# Side-chain replacements in an antibody Fv against an archaeal ArsR regulator

The starting design was an antibody Fv that sat against an archaeal ArsR family transcriptional regulator, holding it through the VH domain. None of this was measured: the structures and the binding outcomes are all predictions.

Target sequence: MREKSKTTFLIQPENRIIDEMEDVLACMFWRNPELAEPALKFLNLISENDGLKDSYWSEFCSITNITRGQYDSIISKLRGGGFIYKRNDVWKVSEGFEEFLIKIVKVTKKWRGENEE

Starting Fv: VH: QVQLVQSGAEVKKPGASVKVSCKGSGYHIFIYNFHWVRQAPGQRLEWIGEIRVPADISYYNQKFKGRVTLTVDISASTAYMELSSLRSEDTAVYYCARERRSKRERKIEEVWGQGTLVTVSS VL: DVVMTQSPLSLPVTPGEPASISCRSSQSLLASDGYTNLNWYLQKPGQSPQLLIYGASRRHSGVPDRFSGSGSGTDFTLKISRVEAEDVGVYYCMQGLEYPPTFGQGTKVEIK

Here is the predicted structure of the unmutated complex.
């Protein structure tokens, strides 16, 4: 079994409007944008229901018209990006991504000067 | 057209168990939450419990905890409520209700079954 | 458990006239995300309950606009602007904030 892959993010602050979660996922799935919509449905479903069992992958694939490989790719990118975690076969929302970005913001502001708050 | 069809009326003796089924014509039960509610003759509605199918998490009214089990059969698109150690005061109409919440649209869609009369008599 | 208290318990009405039902909870139904966990249901004679209003004021799909809900915190009102014969039945408020969800006593609306 292979370890989770790295998650890459396209960062173009002057060329992108980030208003909705769709915009965030467009940055994550910039190489395979067809996966962004199923990924959003996955995130919404787990957010609305306090999780989704991983064993329901075939049912999820059926309603989103994706393959098992596409499902695995979505999970790998969301997990690697800190958007989800798994506990007892249930995928749940993670705050890892936003916690990571907060640290980056704090470091870059500190580097420019502590009074730039 | 989405309809919830519950199993037929049941007559039981005290101490027995009853299992009520709730079948939807919908295809993807795993995205829904199912609530069970009962109504004794002339009484208000009383919530029994909920199963959140996506995460497979159940919540029970403590009044019934220990006697109620909520389950689902994904392949059969059917939710079940089993009530054990029946008493005469359990005589009621038992309803299932299917709920889906859309966080994005801030909407709730809710559909009820027709009800199942359970009569407990000695 | 959160106690839900309805008033009146019996409401004879004349078709075409407005009707108003009050519901009070023993604690605030406002969730931390700003959603108010108050539903209204109608149970017509011989039928299962049907959802009319959720979130204190949002009409469920297919519910006529003569039904409206209002209120916040602990005091809530369901209004029917012009009662029709098909509106007879028992109306229930329900809180969904705390487990277990609990219902009011019901308000029987009937044509006088």
């Amino acid at each position: 079994m292979r370890e989770k892959s790295k998650t890459t993010f396209l960062i173009q602050p002057e060329n992108r409007i980030i208003d909705e979660m769709e915009d965030v996922l467009a940055c994550m799935f910039w190489r395979n944008p067809e996966l962004a919509e199923p990924a959003l449905k996955f995130l919404n479903l787990i957010s609305e229901n306090d999780g989704l069992k991983d064993s329901y992958w075939s049912e999820f694939c059926s309603i989103t018209n994706i393959t098992r490989g596409q499902y695995d790719s979505i999970i790998s990118k969301l997990r690697g990006g800190g958007f989800i975690y798994k506990r007892n076969d249930v995928w749940k929302v993670s705050e890892g991504f936003e916690e990571f970005l907060i640290k980056i913001v704090k470091v870059t502001k500190k580097w420019r000067g502590e009074n730039e708050e | 057209q989405v309809q919830l069809v519950q199993s037929g009326a049941e007559v039981k003796k005290p101490g027995a168990s009853v299992k009520v089924s709730c079948k939807g014509s919908g295809y993807h039960i795993f995205i829904y939450n199912f609530h069970w509610v009962r109504q004794a003759p002339g009484q208000r509605l009383e919530w029994i419990g909920e199963i959140r199918v996506p995460a497979d998490i159940s919540y029970y009214n403590q009044k019934f905890k220990g006697r109620v089990t909520l389950t689902v059969d994904i392949s059969a698109s059917t939710a079940y409520m089993e009530l054990s150690s029946l008493r005469s005061e359990d005589t009621a109409v038992y309803y299932c209700a299917r709920e889906r919440r859309s966080k994005r649209e801030r909407k709730i869609e809710e559909v009820w079954g027709q009800g199942t009369l359970v009569t407990v008599s000695s | 458990d959160v106690v839900m208290t309805q008033s009146p318990l019996s409401l004879p009405v004349t078709p075409g006239e407005p009707a108003s039902i009050s519901c009070r909870s023993s604690q605030s139904l406002l969730a931390s995300d700003g959603y108010t966990n108050l539903n209204w249901y109608l149970q017509k004679p011989g039928q299962s309950p049907q959802l009319l209003i959720y979130g204190a004021s949002r009409r469920h799909s297919g519910v006529p606009d003569r039904f409206s809900g209002s209120g916040s915190g602990t005091d809530f009102t369901l209004k029917i602007s012009r009662v029709e014969a098909e509106d007879v039945g028992v109306y229930y408020c329900m809180q969904g904030l705390e487990y277990p969800p609990t219902f009011g006593q019901g308000t029987k609306v009937e044509i006088k």

Numbering is sequential along each chain and follows no antibody scheme. Binder residues are marked VH or VL, and unmarked residues belong to the target.

In CDR-H1, VH F30 lay in a largely hydrophobic patch formed by L45, L52, Y56, E59, F60 and I63. Around it, VH H28 rested on I63, VH I31 on L45, and the framework residue VH I74 on Y56 and E59.

CDR-H2 ran alongside the target from N49 to K53. VH P54 touched N49 and made a main-chain hydrogen bond with K53, VH A55 lay against G51, and salt bridges joined VH R52 to D50 and VH D56 to K53. From CDR-H3, VH K103 hydrogen-bonded to S47 and E48, while VH R104 paired with E22.

## VH S102L

Carrying VH S102L, the Fv was predicted to bind about as well as the starting design. The serine only grazed E48, and so did the leucine. The added hydrophobic bulk apparently found nothing to bury itself against, and the serine stayed.

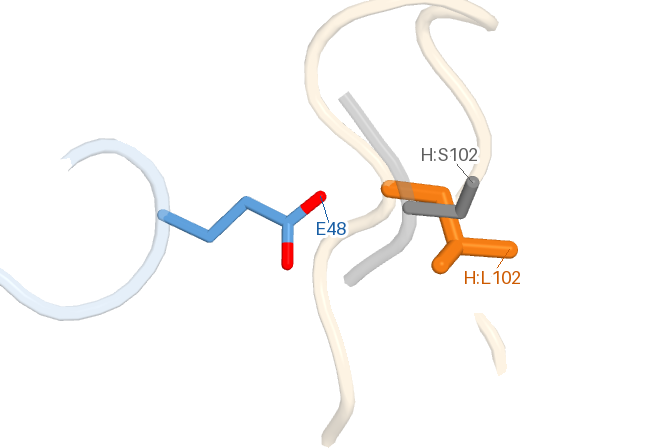
VH S102L beside E48, with the old side chain in gray, the new one in orange and the target residue in blue. These views use one predicted model apiece and draw its polar contacts as dashes; a bond that most other predictions lack is treated as absent in the text.

## VH R101Q

With VH R101Q, the Fv was expected to attach with much the same firmness. Both arginine and glutamine made only glancing contact with E48. A positive charge near a glutamate can look useful, but this arginine had formed no salt bridge, which may be why it was dispensable. The replacement was not kept.

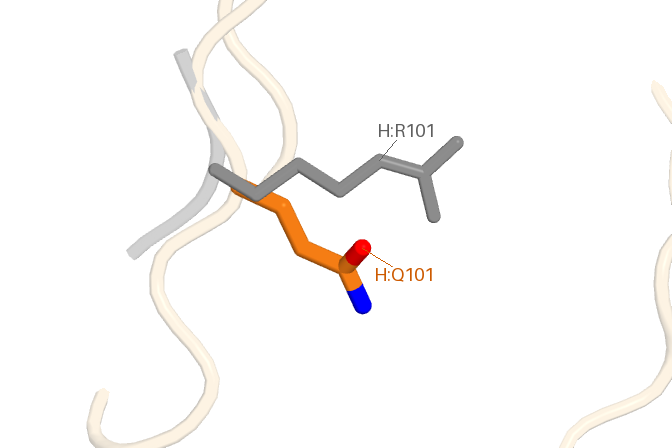
VH R101Q, with no target residue near enough to be drawn.

## VH P54N

VH P54N seemed to hurt predicted binding and was dropped. Proline had rested on N49 and bonded through its backbone to K53, whereas the asparagine variant could not be placed reliably, so there were no new contacts to interpret. A polar amide may be poorly suited to a spot so near L45 and L52.

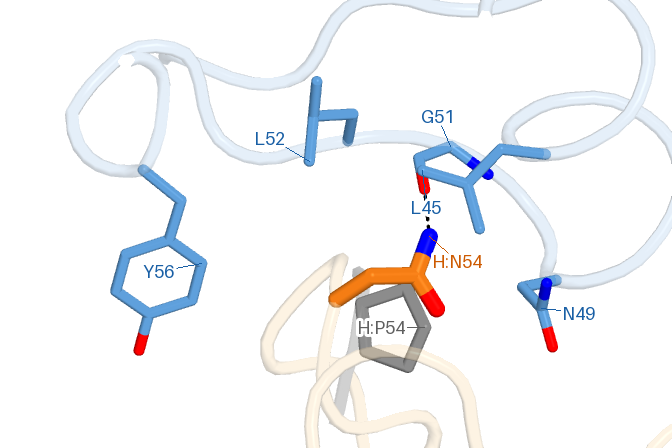
VH P54N among target residues L45, N49, G51, L52 and Y56.

## VH P54V/K103D

The VH P54V/K103D pair appeared to do little to modelled binding. Valine kept the N49 contact and the K53 bond and also reached L45 and L52, although VH F30 lost its own contact with L52. Aspartate retained the lysine's backbone hydrogen bond to E48 but gave up the bond to S47 and set a negative charge beside the glutamate. A gain and a loss may have cancelled, or both effects may have been small. Neither replacement was carried forward.

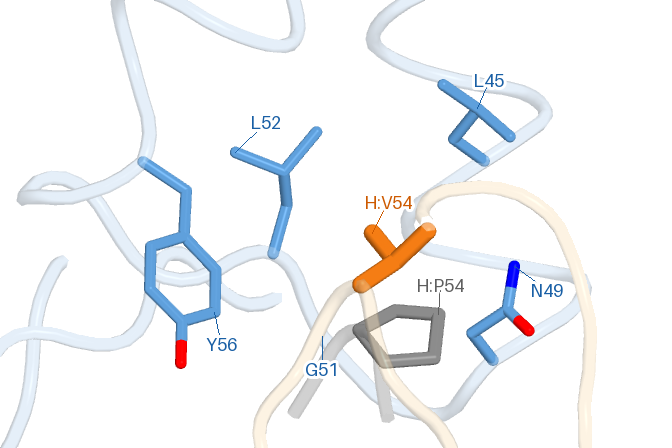
VH P54V with target residues L45, N49, G51, L52 and Y56.

## VH F30I

When VH F30I was introduced, the computed verdict was an improvement, and this became the best design so far. Isoleucine held on to Y56, E59, F60 and I63 but no longer reached L45 or L52. Those losses do not explain a gain. Possibly the compact, branched side chain sat more comfortably on the patch than the rigid ring while keeping it covered with hydrocarbon.

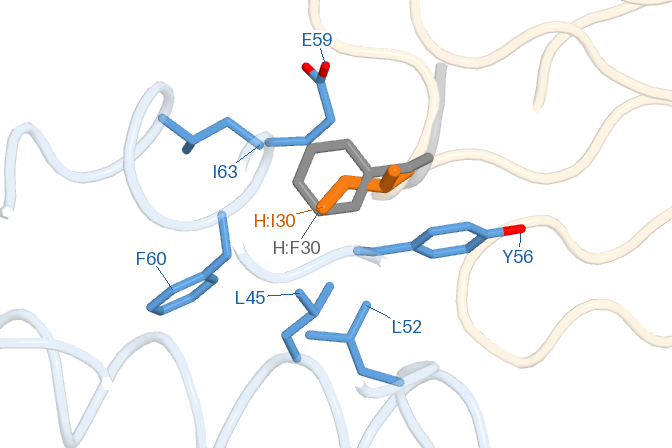
VH F30I against target residues L45, L52, Y56, E59, F60 and I63.

## VH A55Y

VH A55Y was estimated to diminish binding severely, so the alanine stayed. It had lain directly against G51, and with tyrosine no dependable arrangement of the complex emerged. Glycine lets a partner come very close to the main chain, and the likeliest reading is that a phenol ring could not fit where the two loops met.

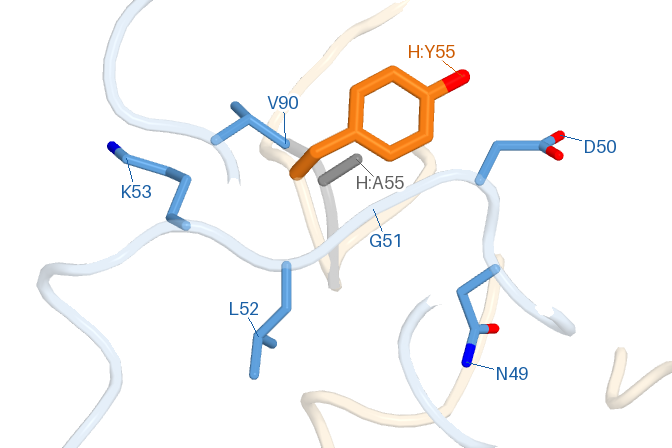
VH A55Y beside the target stretch from N49 to K53 and the nearby V90.

## VH P54A

Carrying VH P54A, the Fv formed a stronger predicted interaction than the best design so far, and the replacement was kept alongside VH F30I. Alanine preserved the N49 contact and the main-chain bond to K53 while adding a contact with L52. Nearby, VH R52 now packed against D50. Removing the proline ring may have let CDR-H2 settle more closely on the target, with a methyl group enough to fill the space.

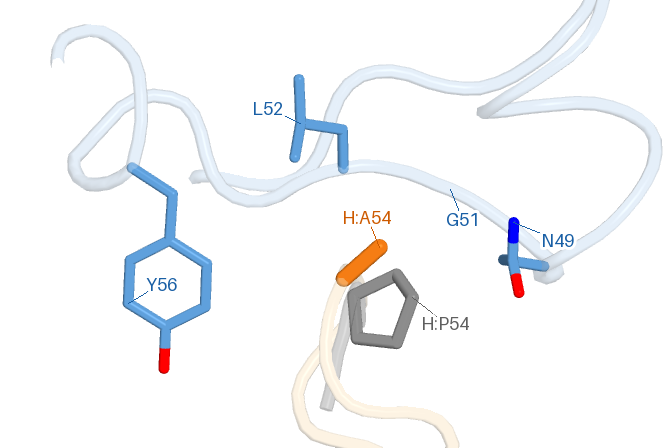
VH P54A with target residues N49, G51, L52 and Y56.

## VH H28Y/A54M

With VH H28Y/A54M, the Fv was expected to attach less firmly, and both replacements were discarded. Tyrosine added S62 to the histidine's contact with I63. Methionine kept the alanine's contacts and extended to L45 and I46, while VH I31 lost its hold on L45. Touching more of the target was evidently not enough. The long methionine may have crowded its neighbours, but the tyrosine could also have been responsible.

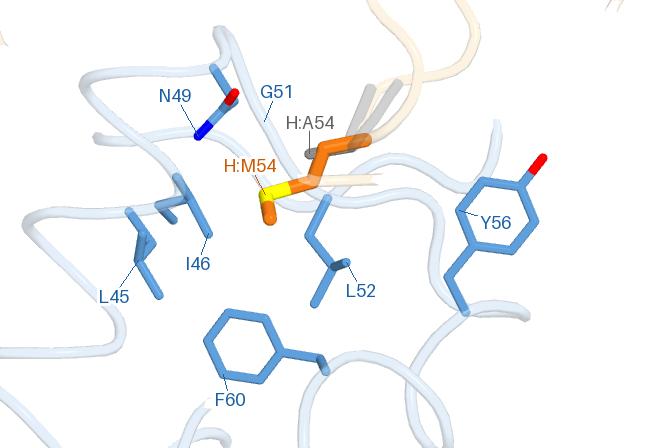
VH A54M among target residues L45, I46, N49, G51, L52, Y56 and F60.

## VH I31L

VH I31L seemed not to matter for predicted binding. Isoleucine had leaned on L45, and leucine leaned on I63 instead. Trading one aliphatic partner for another was plausibly an even exchange, and the best design so far was unchanged.

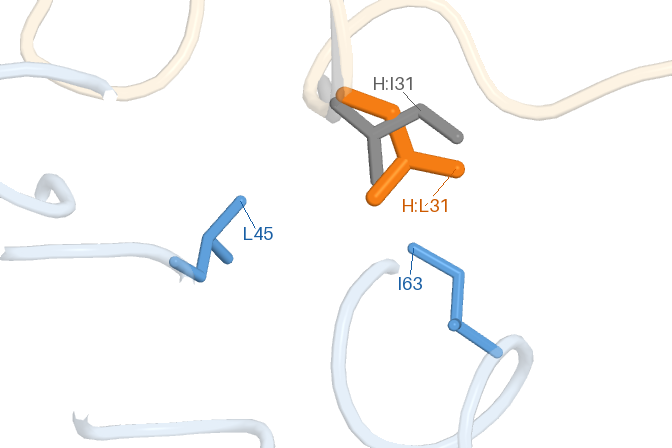
VH I31L with target residues L45 and I63.

## VH S102T

The VH S102T replacement appeared to do nothing for computed binding and was not retained. Threonine, like serine, merely brushed E48. As with leucine earlier, the side chain seemed too peripheral for its shape to count.

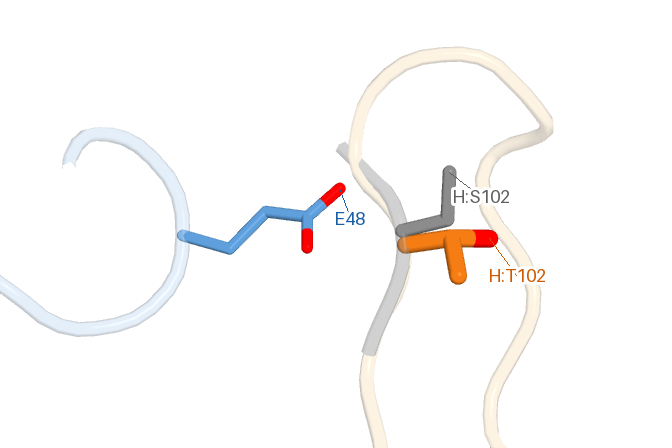
VH S102T next to target residue E48.

## VH I31L/R52K

With VH I31L/R52K introduced, the prediction was for better binding, and the pair went into the best design so far. Leucine again moved from L45 to I63, and VH A54 gained a contact with L45. The arginine was by now packing against N49 and D50 without its original salt bridge, and lysine took over those same contacts.

Since VH I31L alone had been neutral in this background, the lysine appeared necessary for the gain, though whether it would suffice without the leucine was not tested. Its slimmer tip may have allowed a closer fit while keeping a positive charge near D50.

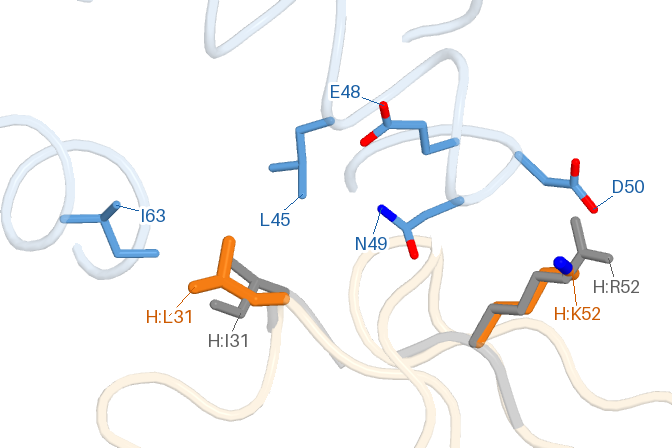
VH I31L/R52K with target residues L45, E48, N49, D50 and I63.

## VH I57V

VH I57V was estimated to leave binding about where it was. Isoleucine had only skimmed D50 and K92, and the shorter valine made no persistent contact. Such marginal contacts were presumably worth little. The isoleucine remained.

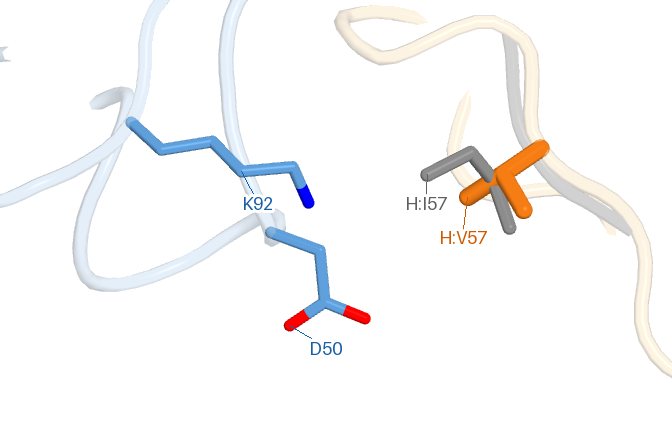
VH I57V near target residues D50 and K92.

## VL G96S

Carrying VL G96S, the Fv roughly matched the best design so far in modelled binding. This CDR-L3 position had no lasting contact with the target as either glycine or serine, consistent with an interface built from VH. The glycine was retained.

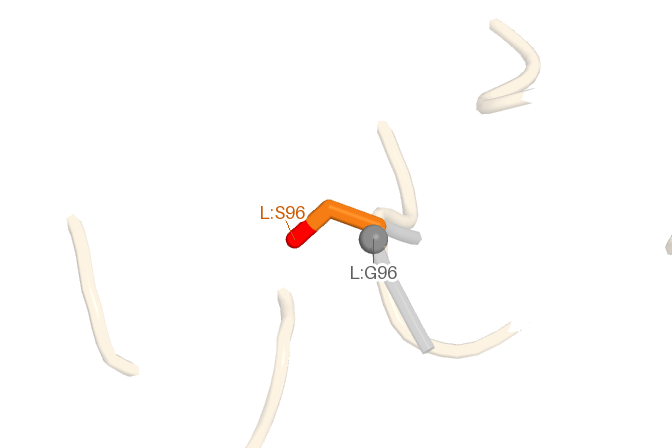
VL G96S, with no target residue close enough to show.

## VH I57V/R104H

With VH I57V/R104H, the Fv was expected to hold on about as firmly as before. Valine grazed D50 and lost the faint contact with K92. The arginine, paired with E22 at the outset, now only brushed N44 and E48, whereas histidine packed against N44 and hydrogen-bonded to it. VH A55 also picked up D50.

These additions brought no evident benefit, perhaps because a hydrogen bond at the rim largely replaces one with water. Neither replacement was kept.

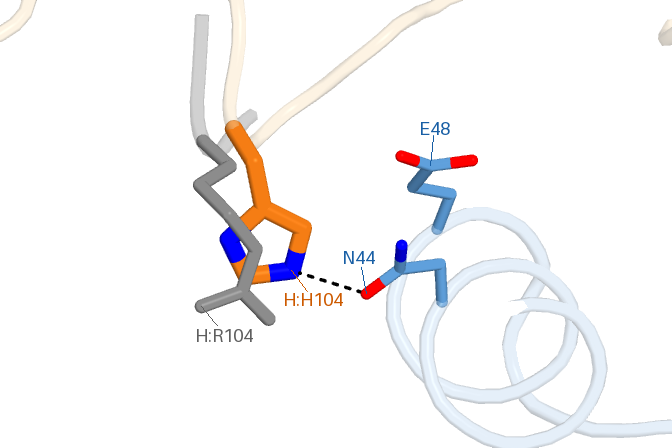
VH R104H with target residues N44 and E48.

## VH I30G/S102G

VH I30G/S102G seemed to hurt predicted binding badly and was rejected. Beforehand, the isoleucine had rested on E59 and I63, and the serine had scarcely reached E48. The double-glycine variant gave no trustworthy binding geometry.

Loss of the isoleucine's packing is the more likely cause, given how tolerant VH position 102 had been. However, glycine also loosens a backbone, and neither replacement was tried alone.

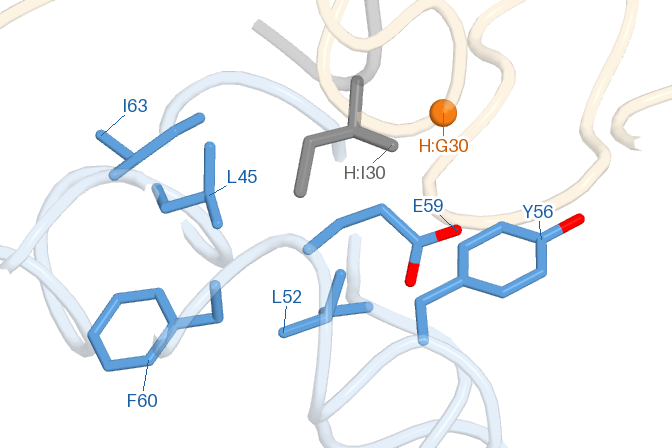
VH I30G facing target residues L45, L52, Y56, E59, F60 and I63.

## VH A54L/S102N

The VH A54L/S102N pair appeared to weaken computed binding and was left behind. Leucine touched L45, N49 and L52 and kept the main-chain bond to K53, just as alanine had, while VH L31 gained a contact with L45. Asparagine, like serine, hardly met E48.

No lost contact accounts for the decline. Excess bulk at VH position 54 would fit both this result and the methionine variant, although each included a second replacement.

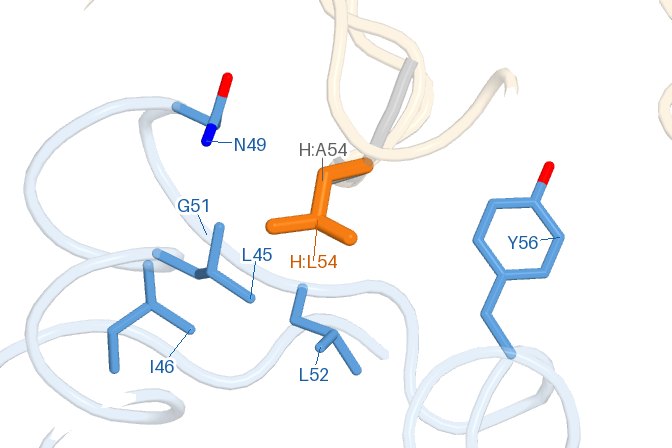
VH A54L among target residues L45, I46, N49, G51, L52 and Y56.

## The final design: VH F30I/I31L/R52K/P54A

The best design overall carried VH F30I/I31L/R52K/P54A with an unchanged VL. It was predicted to bind far better than the starting Fv, with moderate confidence in the modelled interface.

Final Fv: VH: QVQLVQSGAEVKKPGASVKVSCKGSGYHIILYNFHWVRQAPGQRLEWIGEIKVAADISYYNQKFKGRVTLTVDISASTAYMELSSLRSEDTAVYYCARERRSKRERKIEEVWGQGTLVTVSS VL: DVVMTQSPLSLPVTPGEPASISCRSSQSLLASDGYTNLNWYLQKPGQSPQLLIYGASRRHSGVPDRFSGSGSGTDFTLKISRVEAEDVGVYYCMQGLEYPPTFGQGTKVEIK

VH H28, VH I30 and VH L31 converged on I63, with the histidine also touching S62 and the isoleucine E59. CDR-H2 was fastened by main-chain hydrogen bonds from VH A54 to K53 and from VH A55 to G51, and VH Y59 hydrogen-bonded to D50.

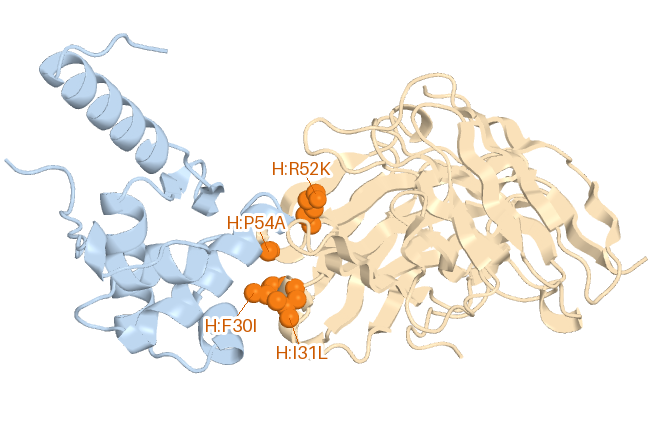
The final complex, with the target in pale blue, the Fv in pale orange and the side chains that differ from the start as orange spheres.

## What this target wants from a binder

The predictions favored an interface carried by CDR-H1 and CDR-H2. Against the surface from Y56 to I63, that meant aliphatic packing: isoleucine in preference to phenylalanine at VH 30, with the framework residue VH I74 alongside. Isoleucine and leucine both served at VH 31.

Along the stretch from N49 to K53, they favored small side chains and close backbone pairing, with alanine at both VH 54 and VH 55. Complementary charges flanked these alanines: lysine at VH 52 near D50, which helped in company with VH L31, and aspartate at VH 56 bridging to K53. VH D56, VH Y59 and VH I74 were never varied, so their value is inferred from contacts alone.

The things to avoid were a large ring at VH 55, asparagine at VH 54 and, less certainly, long side chains at VH 54 or glycine at VH 30. Replacements in CDR-H3, at VH 57 and at VL 96 offered no predicted gain. Close fit in CDR-H1 and CDR-H2 seemed to matter more than reaching additional target residues.